An arginine that directly follows a pair of aspartates marks the binding site on the target, a BON domain-containing protein from Actinomycetota. The binder is a nanobody. All structures and binding effects described here are computed, and none is measured.

Target sequence: MSDMANTAIDDRASAERVREHADELRAAAHEIGVTDVRLLDNGVVVVHSDDPGYRHVIALVGRARDIVGSYVHVITDDVPAAVGAPPL

Starting nanobody: QVQLVESGGGLVQSGDSLRLSCTASGRTSRILRTGWYRQAPGKRRELVADIDIFGYTSYADSVKGRFTISRDNTKDTVYLQMNSLKPEDTAVYYCNARYIFSPDDYWGKGTQVTVSS

Co-folded model of the target and the binder:
């Protein structure tokens, strides 16, 4: 069970919440055109996107919020925080 | 480095309005979402309102119809218009930002809002 203080402060979806919707999230990512969807232990979704304007990442943030019911943070795989993220 | 600066807090009477501002500086990354949180003494910090990069907004039930979040991208500033203030809105209000290149949340130092009856 999450710490009450962390739950009350952090409105971001937990990794557990994200995994509960993994199939829908992968389908949304596919429709948008991002690939290699992965998940960090803190609930951050990592994707590969060749879009230099990050339009696909931004679109996924919006879709993921609708799917999961709370904010899902999404980053690209070209940042240090993404290293070693396992598949969603 | 990213800095978030809140302003606009103060002491007001029940029924008054205030407008809070959150200005981001050091912007080398896109902000995906900006949120306003508040924390009253002895209570947990709670989400009040947020706005994403597409302009989609959400609100805590306790503030719906009274508070409005908006954004001015030309100034990298997000506003919280607070109408019909009540004593229970008394809190320190914090700005929070989430950026495309970082897994972390970024927080301002907060601005005090005090609503007397």
């Amino acid at each position: 069970m999450s710490d009450m203080a962390n739950t009350a402060i952090d409105d971001r979806a937990s990794a557990e919440r994200v995994r509960e919707h993994a199939d829908e999230l992968r389908a949304a990512a596919h429709e948008i055109g991002v690939t290699d969807v992965r998940l960090l232990d803190n609930g951050v979704v990592v994707v590969h996107s060749d879009d230099p304007g990050y339009r696909h990442v931004i679109a996924l943030v919006g879709r993921a919020r609708d799917i999961v019911g709370s904010y899902v943070h999404v980053i690209t795989d070209d940042v240090p925080a993404a290293v070693g993220a396992p598949p969603l | 480095q990213v800095q978030l600066v809140e302003s606009g807090g103060g002491l007001v009477q029940s029924g008054d309005s205030l407008r809070l501002s959150c200005t981001a500086s050091g912007r080398t990354s896109r902000i995906l979402r900006t949120g306003w949180y508040r924390q009253a003494p002895g209570k947990r910090r709670e989400l009040v309102a947020d706005i994403d990069i597409f302009g989609y907004t959400s609100y805590a039930d306790s503030v719906k119809g009274r508070f409005t979040i908006s954004r001015d991208n030309t100034k990298d500033t997000v506003y919280l218009q607070m109408n019909s203030l009540k004593p229970e809105d008394t809190a320190v209000y914090y700005c929070n930002a989430r950026y495309i290149f970082s897994p972390d949340d970024y927080w301002g130092k907060g601005t005090q809002v005090t609503v007397s009856s």

Numbering is sequential along each chain and follows no antibody scheme. At the start, the binder's CDR3 forms salt bridges with target Asp11 and Arg12 and backbone hydrogen bonds with target His73, while CDR2 meets the target helix bearing Ile58 and Arg65. Each step modifies the best design so far, called the template, and is compared with it.

## Step 1

With Arg98Glu and Ile100Val in CDR3, predicted affinity falls sharply. In the template, Arg98 pairs with target Asp11, and Ile100 rests on target Tyr54 and Val57. The variant cannot be placed reliably, perhaps because glutamate repels that aspartate, and it is discarded.

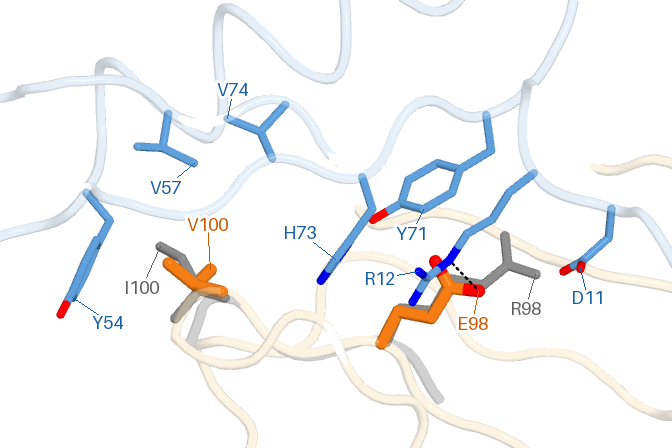
Arg98Glu and Ile100Val near target Asp11, Arg12, Tyr54 and Val57, with old side chains gray, new ones orange and target residues blue. These views use one predicted model apiece and draw its polar contacts as dashes; the description keeps to bonds found in a majority of the models.

## Step 2

The CDR3 pair Phe101Met and Pro103Tyr is computed to be strongly unfavorable. Phe101 only grazes target Val79, whereas Pro103 sits against target Val44 and Ala81. No dependable binding geometry emerges. Tyrosine may be too large for the proline's place, although the two changes are not separated.

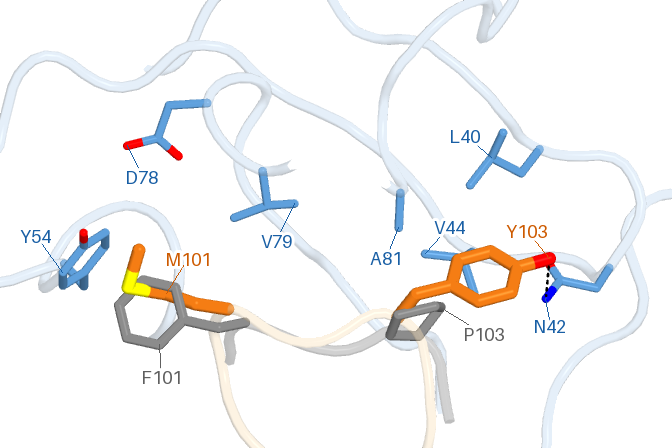
Phe101Met and Pro103Tyr near target Val44, Val79 and Ala81.

## Step 3

Ile100Val alone leaves predicted binding essentially unchanged, and the template stays. Valine, one carbon smaller, still reaches target Tyr54 and Val57. This tolerance points to Arg98Glu as the main liability in step 1.

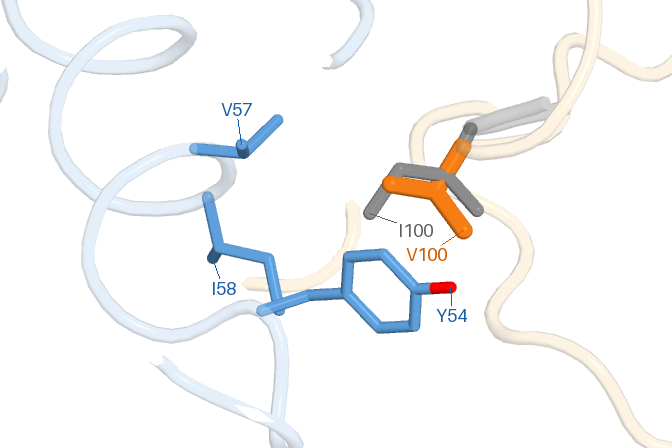
Ile100Val beside target Tyr54, Val57 and Ile58.

## Step 4

Pro103Ser makes the modelled interaction weaker. Serine keeps the backbone hydrogen bond to target Arg12 and the contact with target Val44, but loses target Ala81. The proline ring probably supplies both nonpolar surface and a restraint on the loop's shape.

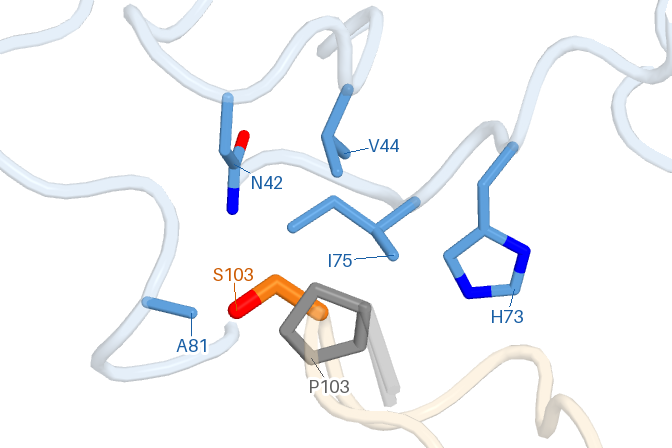
Pro103Ser beside target Val44 and Ala81.

## Step 5

Leu32Phe in CDR1 with Ile100Lys in CDR3 underperforms in silico by a wide margin. Leu32 lightly brushes target residues including Val61 and His73, and Ile100 covers a hydrophobic patch. The variant's position is uncertain, but burying a lysine charge or crowding in a phenyl ring could each be costly.

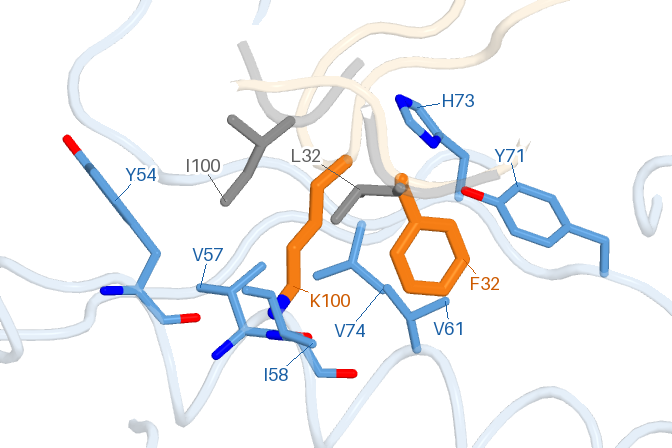
Leu32Phe and Ile100Lys, laid onto the earlier design's pose, near target Tyr54, Val57, Val61 and His73.

## Step 6

On changing CDR3 by Phe101Arg, predicted affinity rises. Where phenylalanine hardly reaches target Val79, arginine lies against it and forms a salt bridge with target Asp78. A long aliphatic stem with a positive tip appears well matched to these adjacent nonpolar and acidic residues. The variant becomes the template.

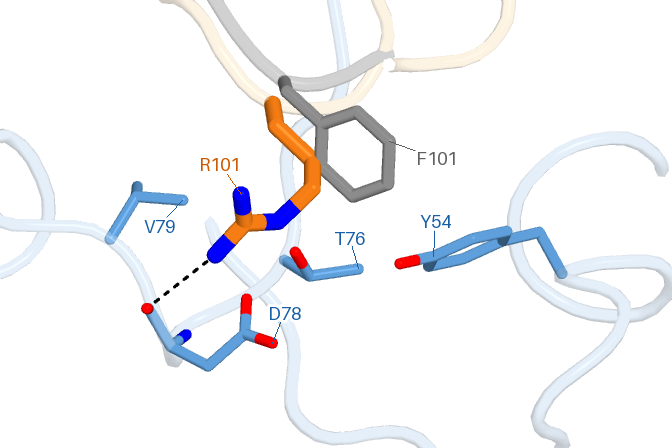
Phe101Arg beside target Asp78 and Val79.

## Step 7

Ser102Asn and Asp104Tyr, both in CDR3, greatly reduce predicted binding. Position 102 keeps its backbone hydrogen bond to target His73, and position 104 remains at the fringe of target Arg12. The contacts do not explain the loss.

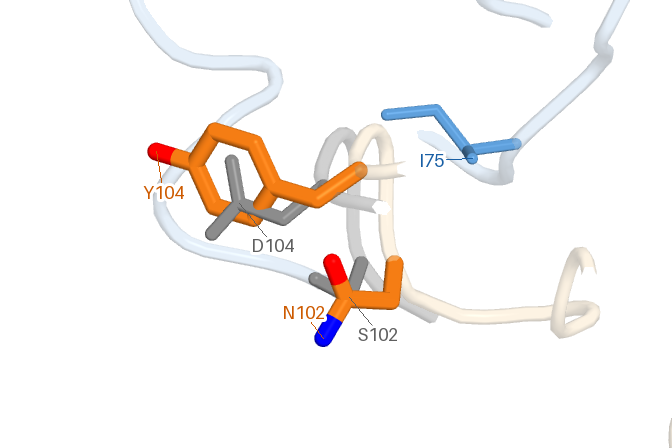
Ser102Asn and Asp104Tyr with target Ile75.

## Step 8

After Pro103Ala and Asp105Glu, the modelled interaction gets much weaker. The template has Pro103 against target Ala81 and Asp105 paired with target Arg12, while the variant yields no trustworthy complex. Alanine may loosen CDR3, or the longer glutamate may misplace the charge.

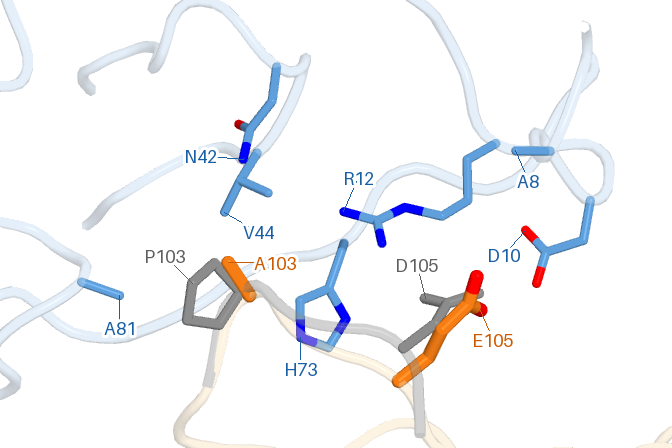
Pro103Ala and Asp105Glu near target Arg12, Val44 and Ala81.

## Step 9

Phe54Tyr in CDR2 with Arg98Lys in CDR3 is computed to be unfavorable. The new tyrosine retains target Ile58, adds contact with target Arg55 and hydrogen-bonds to the backbone of target Gly53. Lysine keeps target Tyr71 but leaves Asp11 and Arg12. Retaining a positive charge without its salt bridge may outweigh the tyrosine's added contacts.

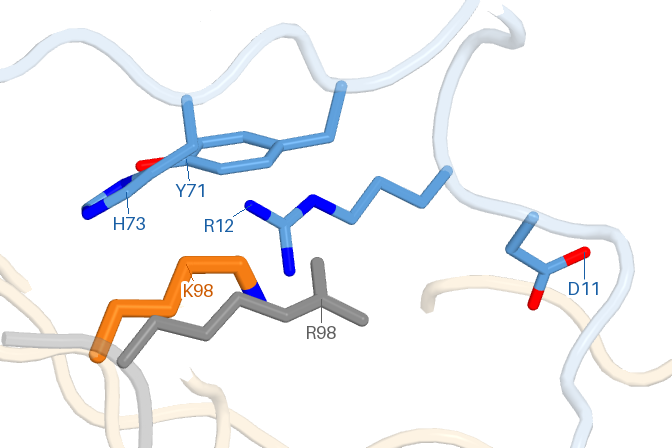
Arg98Lys near target Asp11, Arg12 and Tyr71.

## Step 10

Combining Arg30Ser in CDR1 with Pro103Gly makes predicted affinity fall steeply. Position 30 gives up only a marginal contact with target Gly53. Glycine loses the backbone bond to target Arg12 and most contact with Ala81, and binder Arg98 also withdraws from target Arg12. A more flexible CDR3 is a plausible cause, consistent with step 4.

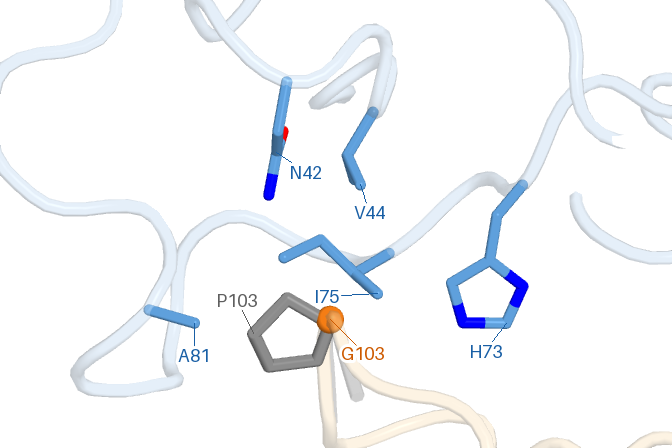
Pro103Gly near target Asn42, Val44 and Ala81.

## Step 11

Ile53Arg in CDR2 with Arg101His in CDR3 underperforms in silico. Position 53 still leans on target Ile58. Histidine keeps target Val79 and both contacts and hydrogen-bonds to target Tyr54, but the salt bridge to target Asp78 disappears. Being shorter and mostly neutral, it probably cannot stand in for arginine, though Ile53Arg may contribute.

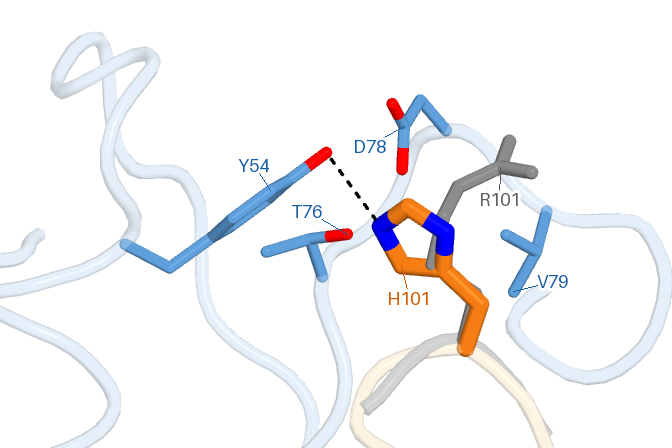
Arg101His beside target Tyr54, Asp78 and Val79.

## Step 12

With Arg98Asn and Tyr99Phe in CDR3, predicted binding is greatly improved. Asparagine gives up the salt bridge to target Asp11, but also removes a positive charge beside target Arg12, and settles against target Tyr71 and His73. Phe99 preserves the backbone bond to that histidine.

Elsewhere, binder Leu32 closes onto target His73, binder Leu47 gains a backbone bond with target Asp10, and binder Asp50 no longer crowds the like charge of target Asp11. Against this, binder Arg33 approaches target Arg12, and binder Pro103 loses its bond to that residue. Relieved repulsion and a closer fit may explain the gain, which cannot be assigned to either change alone. Both enter the template.

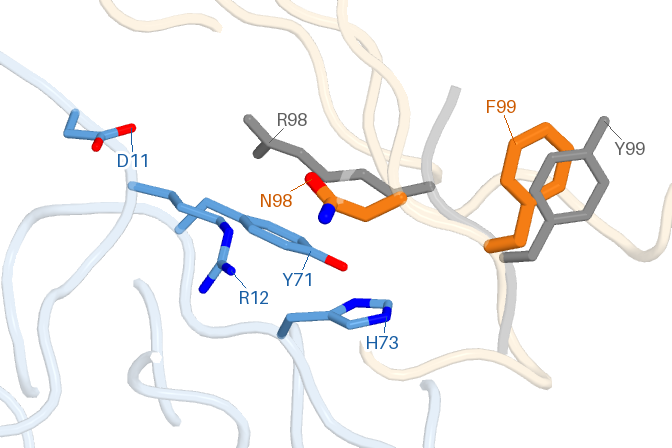
Arg98Asn and Tyr99Phe near target Asp11, Arg12, Tyr71 and His73.

## Step 13

Arg33Ser in CDR1 and Tyr59Arg in CDR2 make the modelled interaction far weaker. Serine keeps target Tyr71 and removes a like charge near target Arg12, while position 59 has no lasting contact in either form. Although CDR3 gains bonds to target Arg12, binder Tyr37 and Leu47 lose their hydrogen bonds to target Asp11 and Asp10, suggesting a less well seated framework.

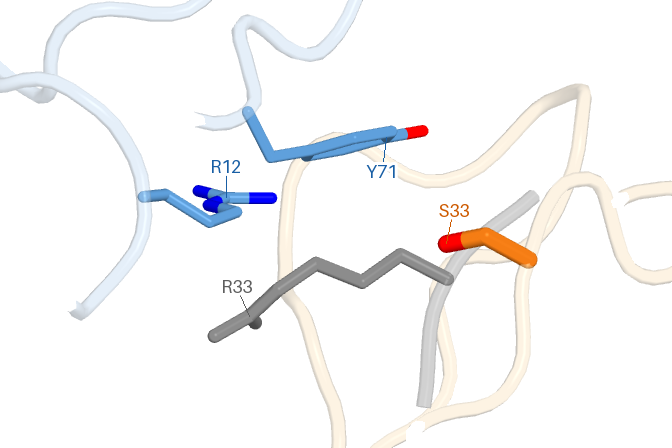
Arg33Ser beside target Arg12 and Tyr71.

## Step 14

Arg33Phe with Phe99Asn is computed to be highly unfavorable. Position 33 still meets target Tyr71, and position 99 still bonds to target His73, but the binder shifts. Its Ile100 gains a backbone bond to target Thr76, while its Leu32 leaves target His73 and the same framework bonds break as in step 13. The cost seems to lie in this displacement.

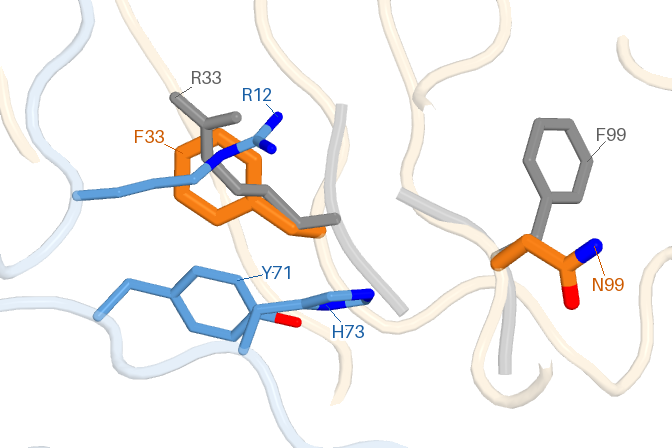
Arg33Phe and Phe99Asn near target Arg12, Tyr71 and His73.

## Step 15

When Phe99Asn is paired with Asp105Asn, predicted affinity falls markedly. The backbone bond at position 99 survives, but neutral Asn105 cannot keep the salt bridge to target Arg12, a likely part of the penalty. Binder Leu32 again leaves target His73, and a regained salt bridge between binder Arg33 and target Asp11 does not compensate.

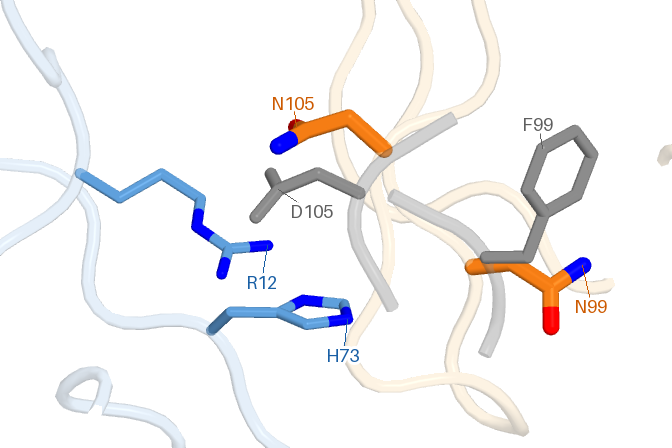
Phe99Asn and Asp105Asn near target Arg12 and His73.

## Step 16

Pro103Ile alone severely reduces predicted binding. In this template, proline bonds through its backbone to target Asn42 and nestles among target Val44, Ile75 and Ala81. Isoleucine reaches target Leu40 but loses Asn42 and Ile75. Hydrophobicity alone therefore seems insufficient without proline's backbone geometry.

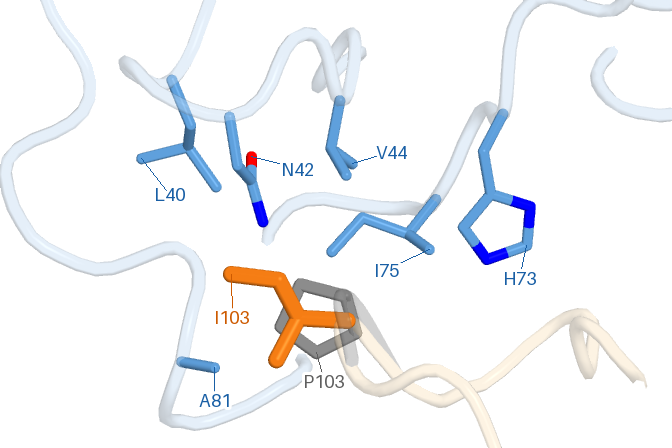
Pro103Ile among target Leu40, Asn42, Val44, Ile75 and Ala81.

## Step 17

Asn98Gln with Asp105Thr underperforms in silico. Glutamine preserves the contacts with target Tyr71 and His73, whereas threonine only skims target Asp10 and Arg12. The lost salt bridge at position 105 is the likelier cause, although the framework also loses contacts and neither change is isolated.

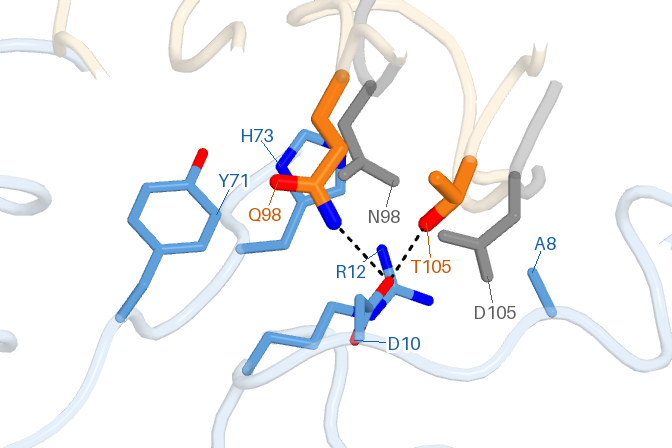
Asn98Gln and Asp105Thr near target Asp10, Arg12, Tyr71 and His73.

## Step 18

With Phe54Val in CDR2 and Ile100Phe in CDR3, the modelled interaction gets stronger. Binder Val54 largely withdraws from target Ile58 and Gly62, while Phe100 meets target Tyr54 and Ile58, as isoleucine does in the template. The aromatic ring may cover this patch more fully, but the contacts do not establish the reason. Both changes are carried forward.

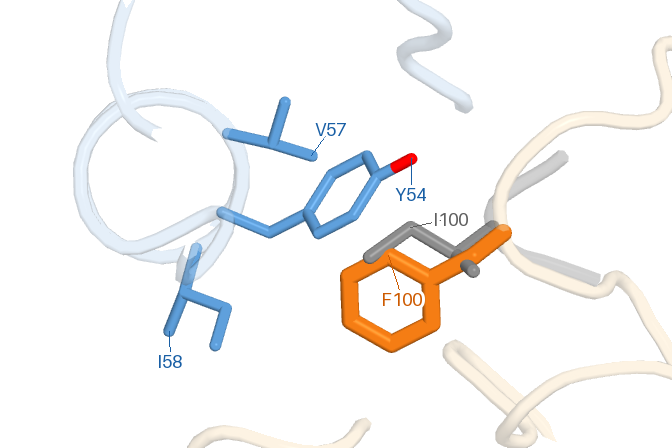
Ile100Phe beside target Tyr54, Val57 and Ile58.

## Step 19

Arg33Tyr with the reversion Phe100Ile lowers predicted affinity. Tyr33 keeps target Tyr71, and Ile100 retains target Tyr54 while trading Ile58 for Val57. The binder moves, separating its Tyr37 from target Asp11 and loosening its Arg101 from target Tyr54. Either change could be responsible, and the template stays.

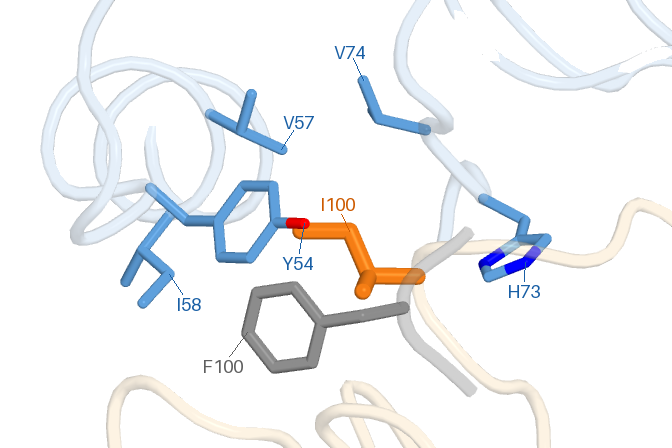
Phe100Ile beside target Tyr54, Val57 and Ile58.

## The resulting design

The best design is that of step 18, carrying Phe54Val, Arg98Asn, Tyr99Phe, Ile100Phe and Phe101Arg. It far outperforms the starting nanobody in silico, and its interface is predicted with confidence.

Final sequence: QVQLVESGGGLVQSGDSLRLSCTASGRTSRILRTGWYRQAPGKRRELVADIDIVGYTSYADSVKGRFTISRDNTKDTVYLQMNSLKPEDTAVYYCNANFFRSPDDYWGKGTQVTVSS

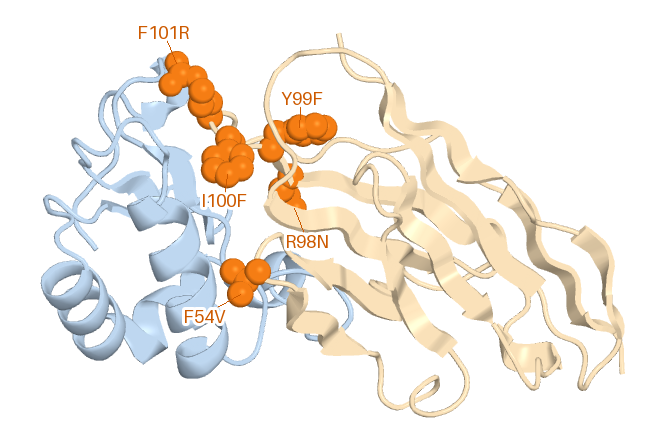
The whole final complex, with the target pale blue, the binder pale orange and side chains that differ from the start as orange spheres.

## What the target wants

The predictions favor an interface carried by CDR3, with its backbone at positions 99 and 102 bonded to target His73. They favor arginine at 101 for target Asp78 and Val79, proline at 103 against target Val44 and Ala81, and aspartate at 105 for target Arg12. Position 100 suits a hydrophobic side chain facing target Tyr54, with phenylalanine best when accompanied by binder Val54. Small, neutral Asn98 is likewise favored jointly with Phe99.

Around this core, binder Arg33 lies on target Tyr71, binder Ile53 on target Ile58, and framework Tyr37 and Leu47 on target Asp11. Binder Asp50 and Asp52 pair with target Arg65, although no step tests these acids or the framework.

The predictions argue most directly against replacing Pro103. Combined changes also caution against charge at binder positions 98 or 100, neutralizing Asp105, asparagine at 99, and altering Ser102 and Asp104 together. Every variant that replaces Arg33 also underperforms in silico, despite removing a like charge near target Arg12, so an apparent repulsion is best judged together with how the whole binder sits.